Nanobody variants against a Vibrio Ig-like domain-containing protein

Target, an Ig-like domain-containing protein from Vibrio: MTIERLHDVVQGYQVQENEDGKRSSVAQNPPLRCAEITITSTSRKEKIAIWLREHIEATLIDGRELVASQLNFKKDDVKAGYITFRPQQAVWAYVCFSEDATPIASIECELD

Starting nanobody, numbered sequentially along the chain: EVQLVESGGGLVQAGGSLRLSCAASGFTVSTNDMGWYRQAPGKQRVVVASIDDDGDTRYANSVKGRFTISRDNAKNTVYLQMNSLKPEDTAVYYCARIYKDNGFLNDSWGQGTQVTVSS

This is the structural model for those sequences.
Amino acid sequence: MTIERLHDVVQGYQVQENEDGKRSSVAQNPPLRCAEITITSTSRKEKIAIWLREHIEATLIDGRELVASQLNFKKDDVKAGYITFRPQQAVWAYVCFSEDATPIASIECELD
Amino acid sequence: EVQLVESGGGLVQAGGSLRLSCAASGFTVSTNDMGWYRQAPGKQRVVVASIDDDGDTRYANSVKGRFTISRDNAKNTVYLQMNSLKPEDTAVYYCARIYKDNGFLNDSWGQGTQVTVSS
């Protein structure tokens, strides 16, 4: 799997659902480190299937590693967070890593 | 109110079996994506099995062929049958409802049940 970073975002809010099911933004301190990314399967012939959020990790510039805390993605045929990539298929995602002001050095998607 | 109550954990010798149960209330298991997660000491919580609303099952490579996720829709309950247990399966096991909220992937889980596999 390869990741292309399209745009970095510092997100000062988190979405919260209220009692009647309506969604609102609440302040997030420290802000979330987020990125708009494209995740591409490098497989030439075989599909790759994973629980996507659990496999997206950031390495911070100080060497610490974080797992994705939030994931939004454009793929409608996803069940239980389990995503199947056709060979060479690319998926757009918006990913956030919680609780750190330290800049992100890299983002990887590692297979089991 | 959404509630998930895991049970069936315990101490078992390597090679043994356990069946975990997850009693759900406040939502219908058969119309939701469900999963089992585990968290070993000092490690992050990871998914080991899922069953979607169509009944399709998925397994982590480390448990394929040994674990089976299932559900009983009449009892609103999800199960994890764990066979051929290994010491590395020692963890707190959580039942989870897995859903998308405003495009974001979210989960709800219970308090967990401890599984300890002795060598």

All structures and binding effects here are model predictions, and experiments might show something different.

1. D52N removes the charge from a CDR2 aspartate that rests against target K79. The variant is less likely to bind than the starting design, by the model, so the start remains the template. No reliable pose emerges, but the result suggests that a negative charge is useful beside this lysine.

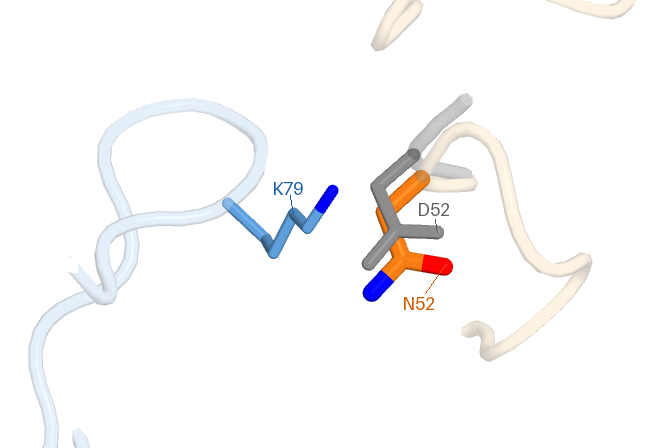
D52N beside target K79, with the old side chain in gray, the new one in orange and the target in blue. Throughout, dashed lines are the polar contacts of just the one model drawn; the text counts only contacts that most of the models share.

2. D33W changes a CDR1 aspartate that touches target K79 and A80 and hydrogen-bonds to the A80 backbone. The calculation strongly disfavors it. The model cannot place this variant with confidence; a bulky indole probably fits poorly where a short polar group meets the target's main chain.

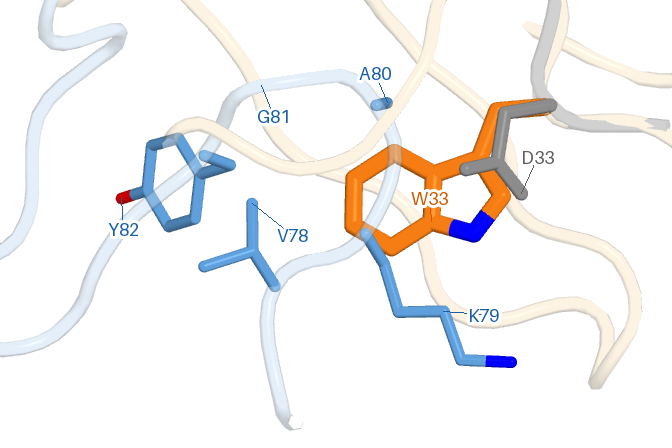
D33W laid onto the template's pose, near target V78, K79, A80, G81 and Y82.

3. F104W enlarges a CDR3 ring that lies against target Q70, L71, N72 and Y94. This is a better predicted binder and becomes the template. The tryptophan keeps those neighbors except Q70. Binder K100 and G103 gain hydrogen bonds to the target F73 backbone, while binder L105 loses its backbone bond to target R53. The benefit may come from how the surrounding loop settles.

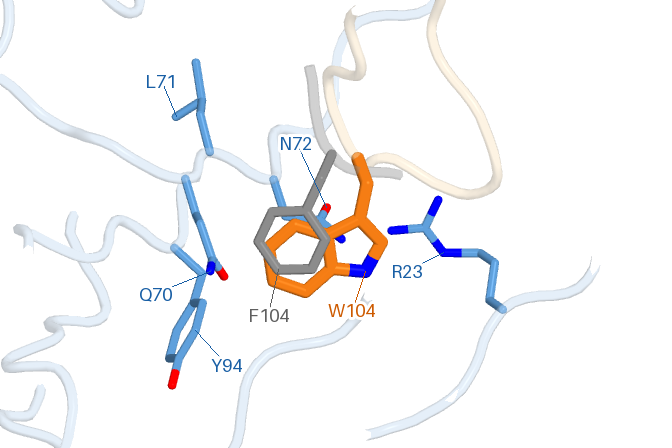
F104W among target R23, Q70, L71, N72 and Y94.

4. Y59V/D107Y changes a CDR2 tyrosine that only grazes target W51 and a CDR3 aspartate that forms a salt bridge with target R53. The calculation favors the pair, and both mutations enter the template. V59 remains marginal to the interface, while Y107 lies against target R53 and hydrogen-bonds to it. Tyrosine can offer arginine both a flat surface and a polar partner, a plausible source of the gain, although neither mutation is tested alone.

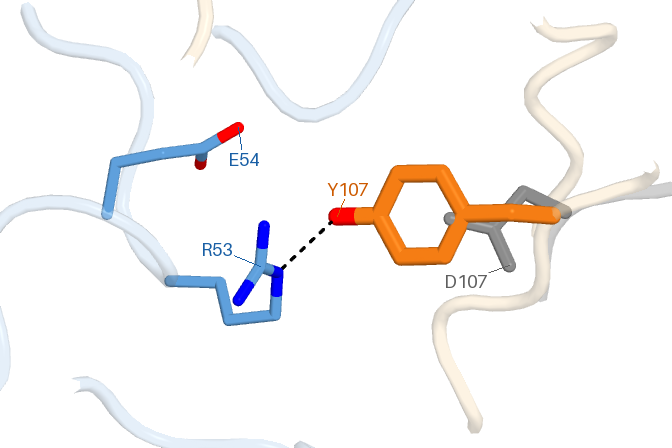
D107Y beside target R53 and E54.

5. L105V shortens a CDR3 residue that touches target G81 and pairs backbone to backbone with target L71. The variant is a poorer predicted binder. The pose shifts, with the valine pairing with target F73 and touching F73 and V78. New contacts form elsewhere, but binder Q44 and S50 lose their hydrogen bonds to target V67 and W51. Leucine's reach may help keep the loop in register.

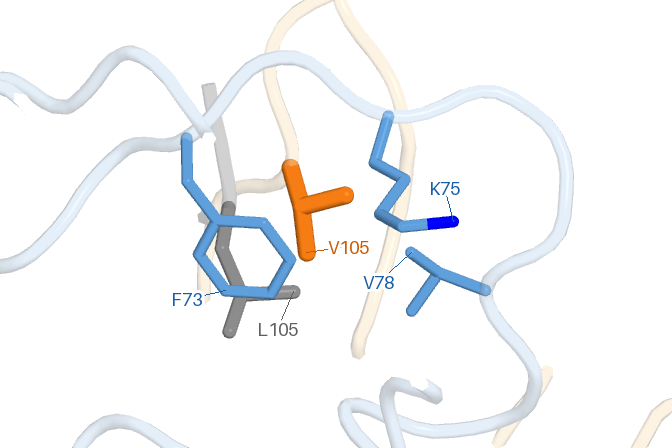
L105V near target F73, K75 and V78, with the old binder laid onto the new pose.

6. Y107P replaces the CDR3 tyrosine that lies along target R53 and hydrogen-bonds to it. By the model, binding is much less likely. The proline meets target Q70 in a shifted pose, and binder Q44, S50 and K100 lose hydrogen bonds to the target. Removing the arginine's partner and constraining the backbone may both contribute.

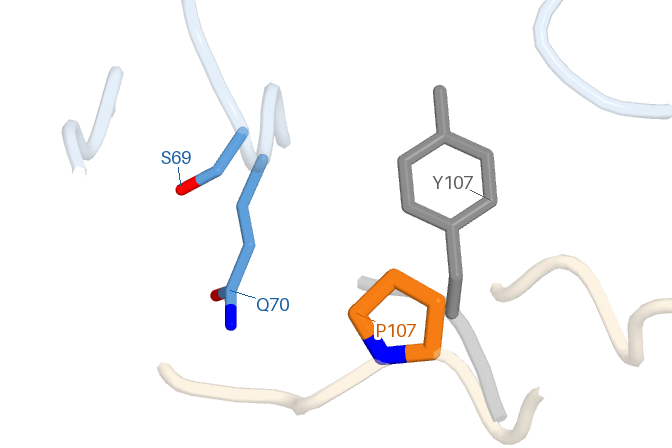
Y107P near target S69 and Q70, with the old binder laid onto the new pose.

7. R58Y changes a CDR2 arginine that sits against target W51 and Y82. The mutation is strongly disfavored by the calculation. The tyrosine touches target A80 and Y82, and contacts disappear between binder D33 and target K79 and between binder V47 and target E54. Binder Q44 also loses its bond to target V67. A flexible, positively charged side chain may suit this aromatic patch better than another ring does.

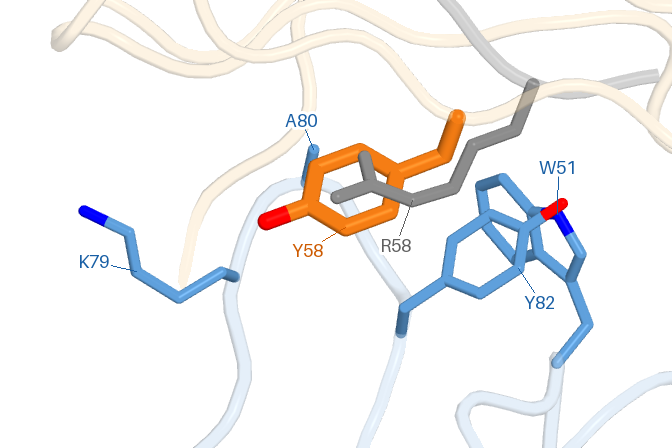
R58Y among target W51, K79, A80 and Y82.

8. N102Q lengthens a CDR3 residue whose backbone hydrogen-bonds to target N72. Predicted binding is about the same, and the template keeps asparagine. Glutamine makes the same bond, as might be expected for a contact that runs through the main chain.

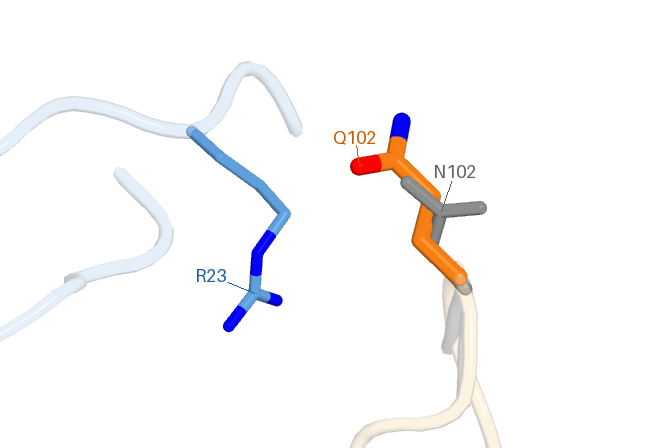
N102Q shown with target R23.

9. W104D puts a small acid in place of the CDR3 tryptophan, which in the current template touches target R23, L71, N72 and Y94. The calculation has no clear preference, so tryptophan stays. The aspartate forms a salt bridge with target R23 and both touches and hydrogen-bonds to N72. These polar interactions appear to make up for the lost ring surface.

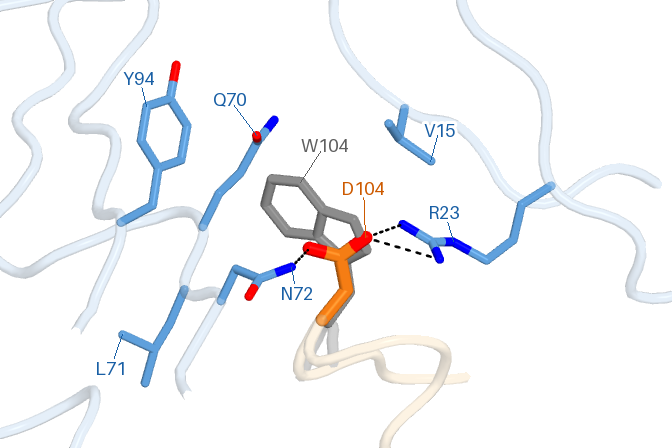
W104D among target V15, R23, Q70, L71, N72 and Y94.

10. R58Y/K100I changes the arginine against target W51 and Y82, along with a CDR3 lysine that touches target F73 and hydrogen-bonds to the F73 and K75 backbone. The result is a much poorer predicted binder. Y58 touches target W51, A80 and Y82, while I100 meets target V78 and cannot make the lysine's bonds. Binder S50 switches its hydrogen bond from target W51 to A80. Since R58Y alone is already costly, the effect of K100I is unclear.

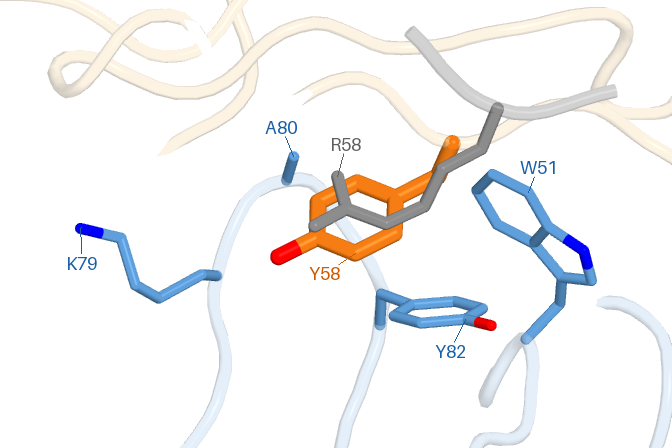
R58Y in the double mutant, with target W51, K79, A80 and Y82.

11. G103V adds a branched side chain to a CDR3 glycine whose backbone pairs with that of target F73. The model rates it less likely to bind. The valine touches target N72, but the pairing is gone, as is the bond from binder N102 to target N72. The loop may need glycine's small size or flexibility here.

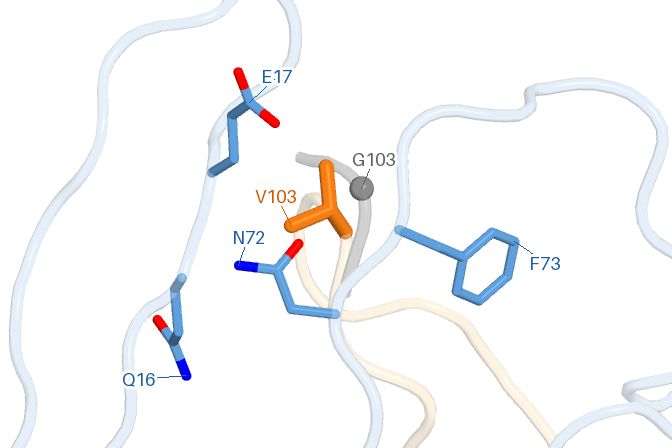
G103V near target Q16, E17, N72 and F73.

12. D33K reverses the charge of the CDR1 residue that touches target K79 and bonds to the A80 backbone. Binding becomes far less likely, by the model, and no dependable pose is found. Repulsion from target K79 is plausible, but together with step 2 the result suggests that aspartate's compact shape and hydrogen bond also matter.

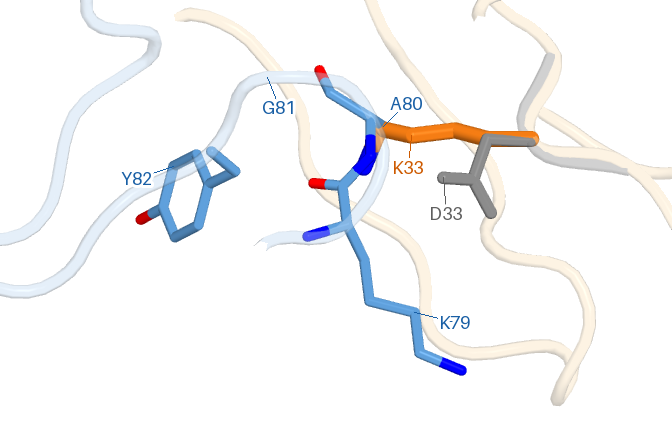
D33K laid onto the template's pose, near target K79, A80, G81 and Y82.

13. G103M places a long, unbranched side chain on the glycine that pairs with target F73. The calculation disfavors it. Methionine reaches target E17 and K74, and its loop neighbors pick up contacts, yet the hydrogen bonds to target F73 and N72 are lost as in step 11. Valine's branching is therefore unlikely to be the whole problem.

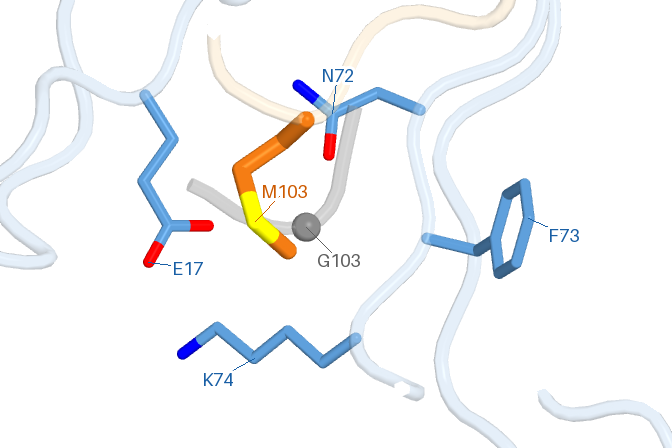
G103M near target E17, N72, F73 and K74.

14. G103F puts an aromatic ring on the same glycine, opposite the target F73 backbone. This variant is a poorer predicted binder. Phenylalanine preserves the backbone pairing and touches target K74, but binder N102 again loses its bond to target N72. That loss is common to the valine, methionine and phenylalanine variants, suggesting that a side chain here disturbs the adjacent backbone.

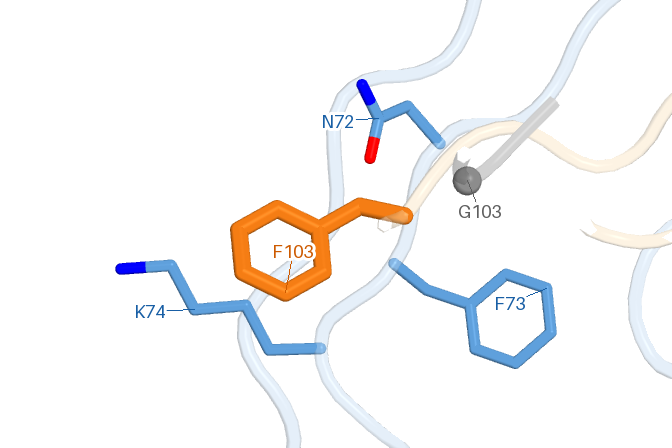
G103F near target N72, F73 and K74.

15. K100E/W104M changes the lysine bonded to the backbone of target F73 and K75, and the tryptophan against target R23, L71, N72 and Y94. The pair is heavily disfavored by the calculation. E100 only brushes target F73, and M104 makes scant contact with target Q70, L71 and N72. Glutamate cannot donate hydrogen bonds as lysine does, which may explain part of the loss, but this step does not separate the two mutations.

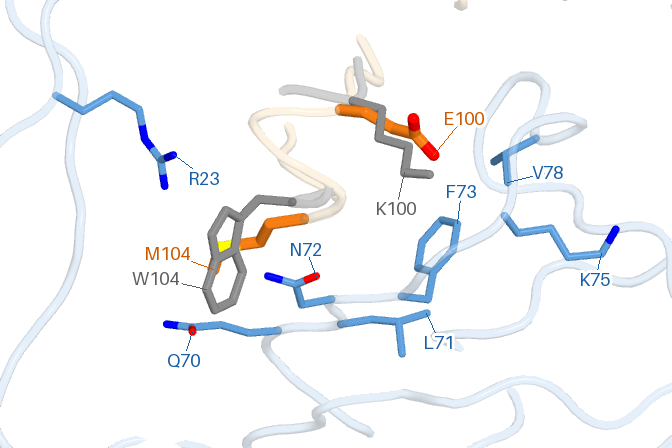
K100E/W104M with target R23, Q70, L71, N72, F73, K75 and V78.

16. N106I makes a CDR3 position hydrophobic where the asparagine has no consistent contact with the target. The variant is much more likely to bind, by the model, and becomes the template. Isoleucine lies against target E17 and R23. Target E17 also gains a salt bridge with binder R97 and a hydrogen bond with binder S108, while binder D54 loses its salt bridge with target K79. The isoleucine probably rests on the hydrocarbon parts of the charged side chains and helps position its polar neighbors.

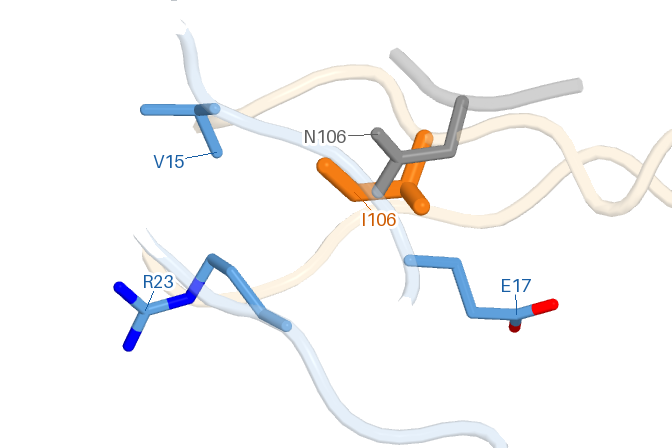
N106I beside target V15, E17 and R23.

17. R58M swaps the arginine against target W51 and Y82 for a flexible, uncharged residue. It is a poorer predicted binder than the template. Methionine touches the same rings, binder D54 regains its salt bridge with target K79, and binder I106 loses contact with target R23. As with tyrosine, contact alone seems insufficient, which points to a possible attraction between arginine's charge and the aromatic rings.

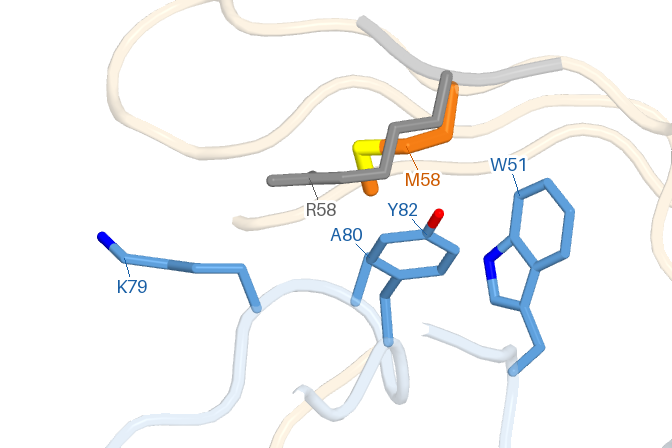
R58M among target W51, K79, A80 and Y82.

18. G103V changes the glycine paired with target F73, this time in the template carrying I106. The calculation strongly disfavors it, and glycine stays. Valine keeps the pairing and touches target F73 and K74, but hydrogen bonds are lost between binder N102 and target N72 and between binder Y99 and target E17. This again suggests that a side chain at 103 unsettles the neighboring loop.

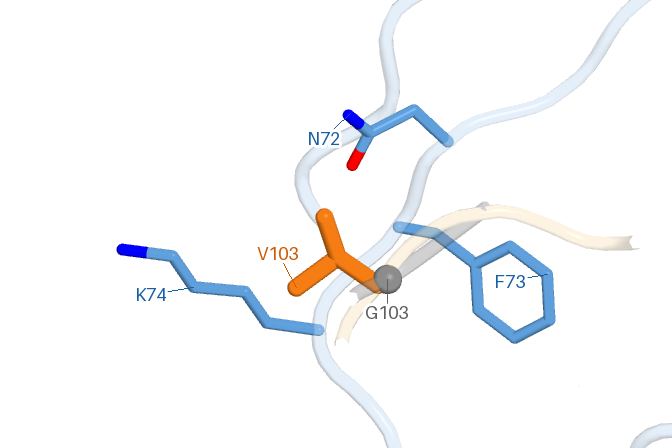
G103V near target N72, F73 and K74.

The best design of the series is the template from step 16. It carries Y59V/F104W/N106I/D107Y, is a far better predicted binder than the start, and has a confidently modelled interface.

Final nanobody: EVQLVESGGGLVQAGGSLRLSCAASGFTVSTNDMGWYRQAPGKQRVVVASIDDDGDTRVANSVKGRFTISRDNAKNTVYLQMNSLKPEDTAVYYCARIYKDNGWLIYSWGQGTQVTVSS

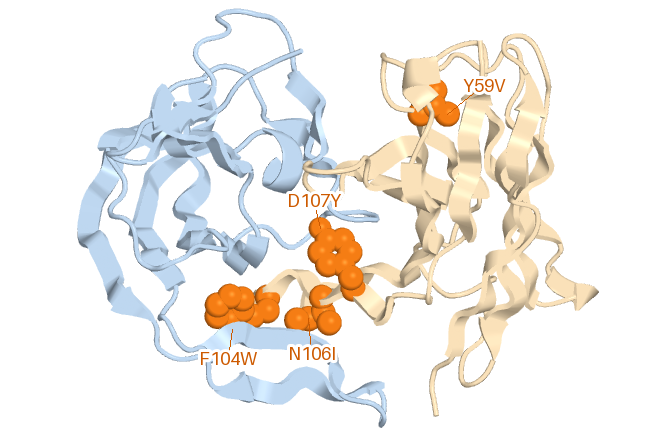
The whole final complex, with the target in pale blue, the binder in pale orange and the side chains that differ from the start as orange spheres.

Against this target, the predictions favor a CDR3 that runs along target L71 to F73 and bonds to it through the backbone of binder residues 102, 103 and 105. They prefer glycine at 103 and leucine at 105, while 102 accepts asparagine or glutamine. Position 104 does about equally well with tryptophan, spread over target V15, R23, L71, N72 and Y94 in the final design, or with aspartate, which pairs with R23 in an earlier template. The favored loop also has a hydrophobic isoleucine at 106 against target E17 and R23, a tyrosine at 107 on target R53, and a lysine at 100 bonding to the target backbone. Binder R97, Y99 and S108 supply polar partners for target E17, and binder D101 for target R23.

Outside CDR3, the model favors aspartates at binder positions 33 and 52 near target K79, which also forms a salt bridge with binder D53, and arginine at 58 against target W51 and Y82. Binder framework residues 44 to 47 extend the interface over target W51, R53, E54, L66 and V67, though no step varies them.

The predictions argue against bulk or positive charge at 33, loss of charge at 52 or 58, valine or larger residues at 103, valine at 105 and proline at 107. Replacing K100 also looks risky, though it is tested only in double mutants. Added side-chain contact tends to be favored when it leaves the CDR3 hydrogen bonds to target L71, N72 and F73 intact.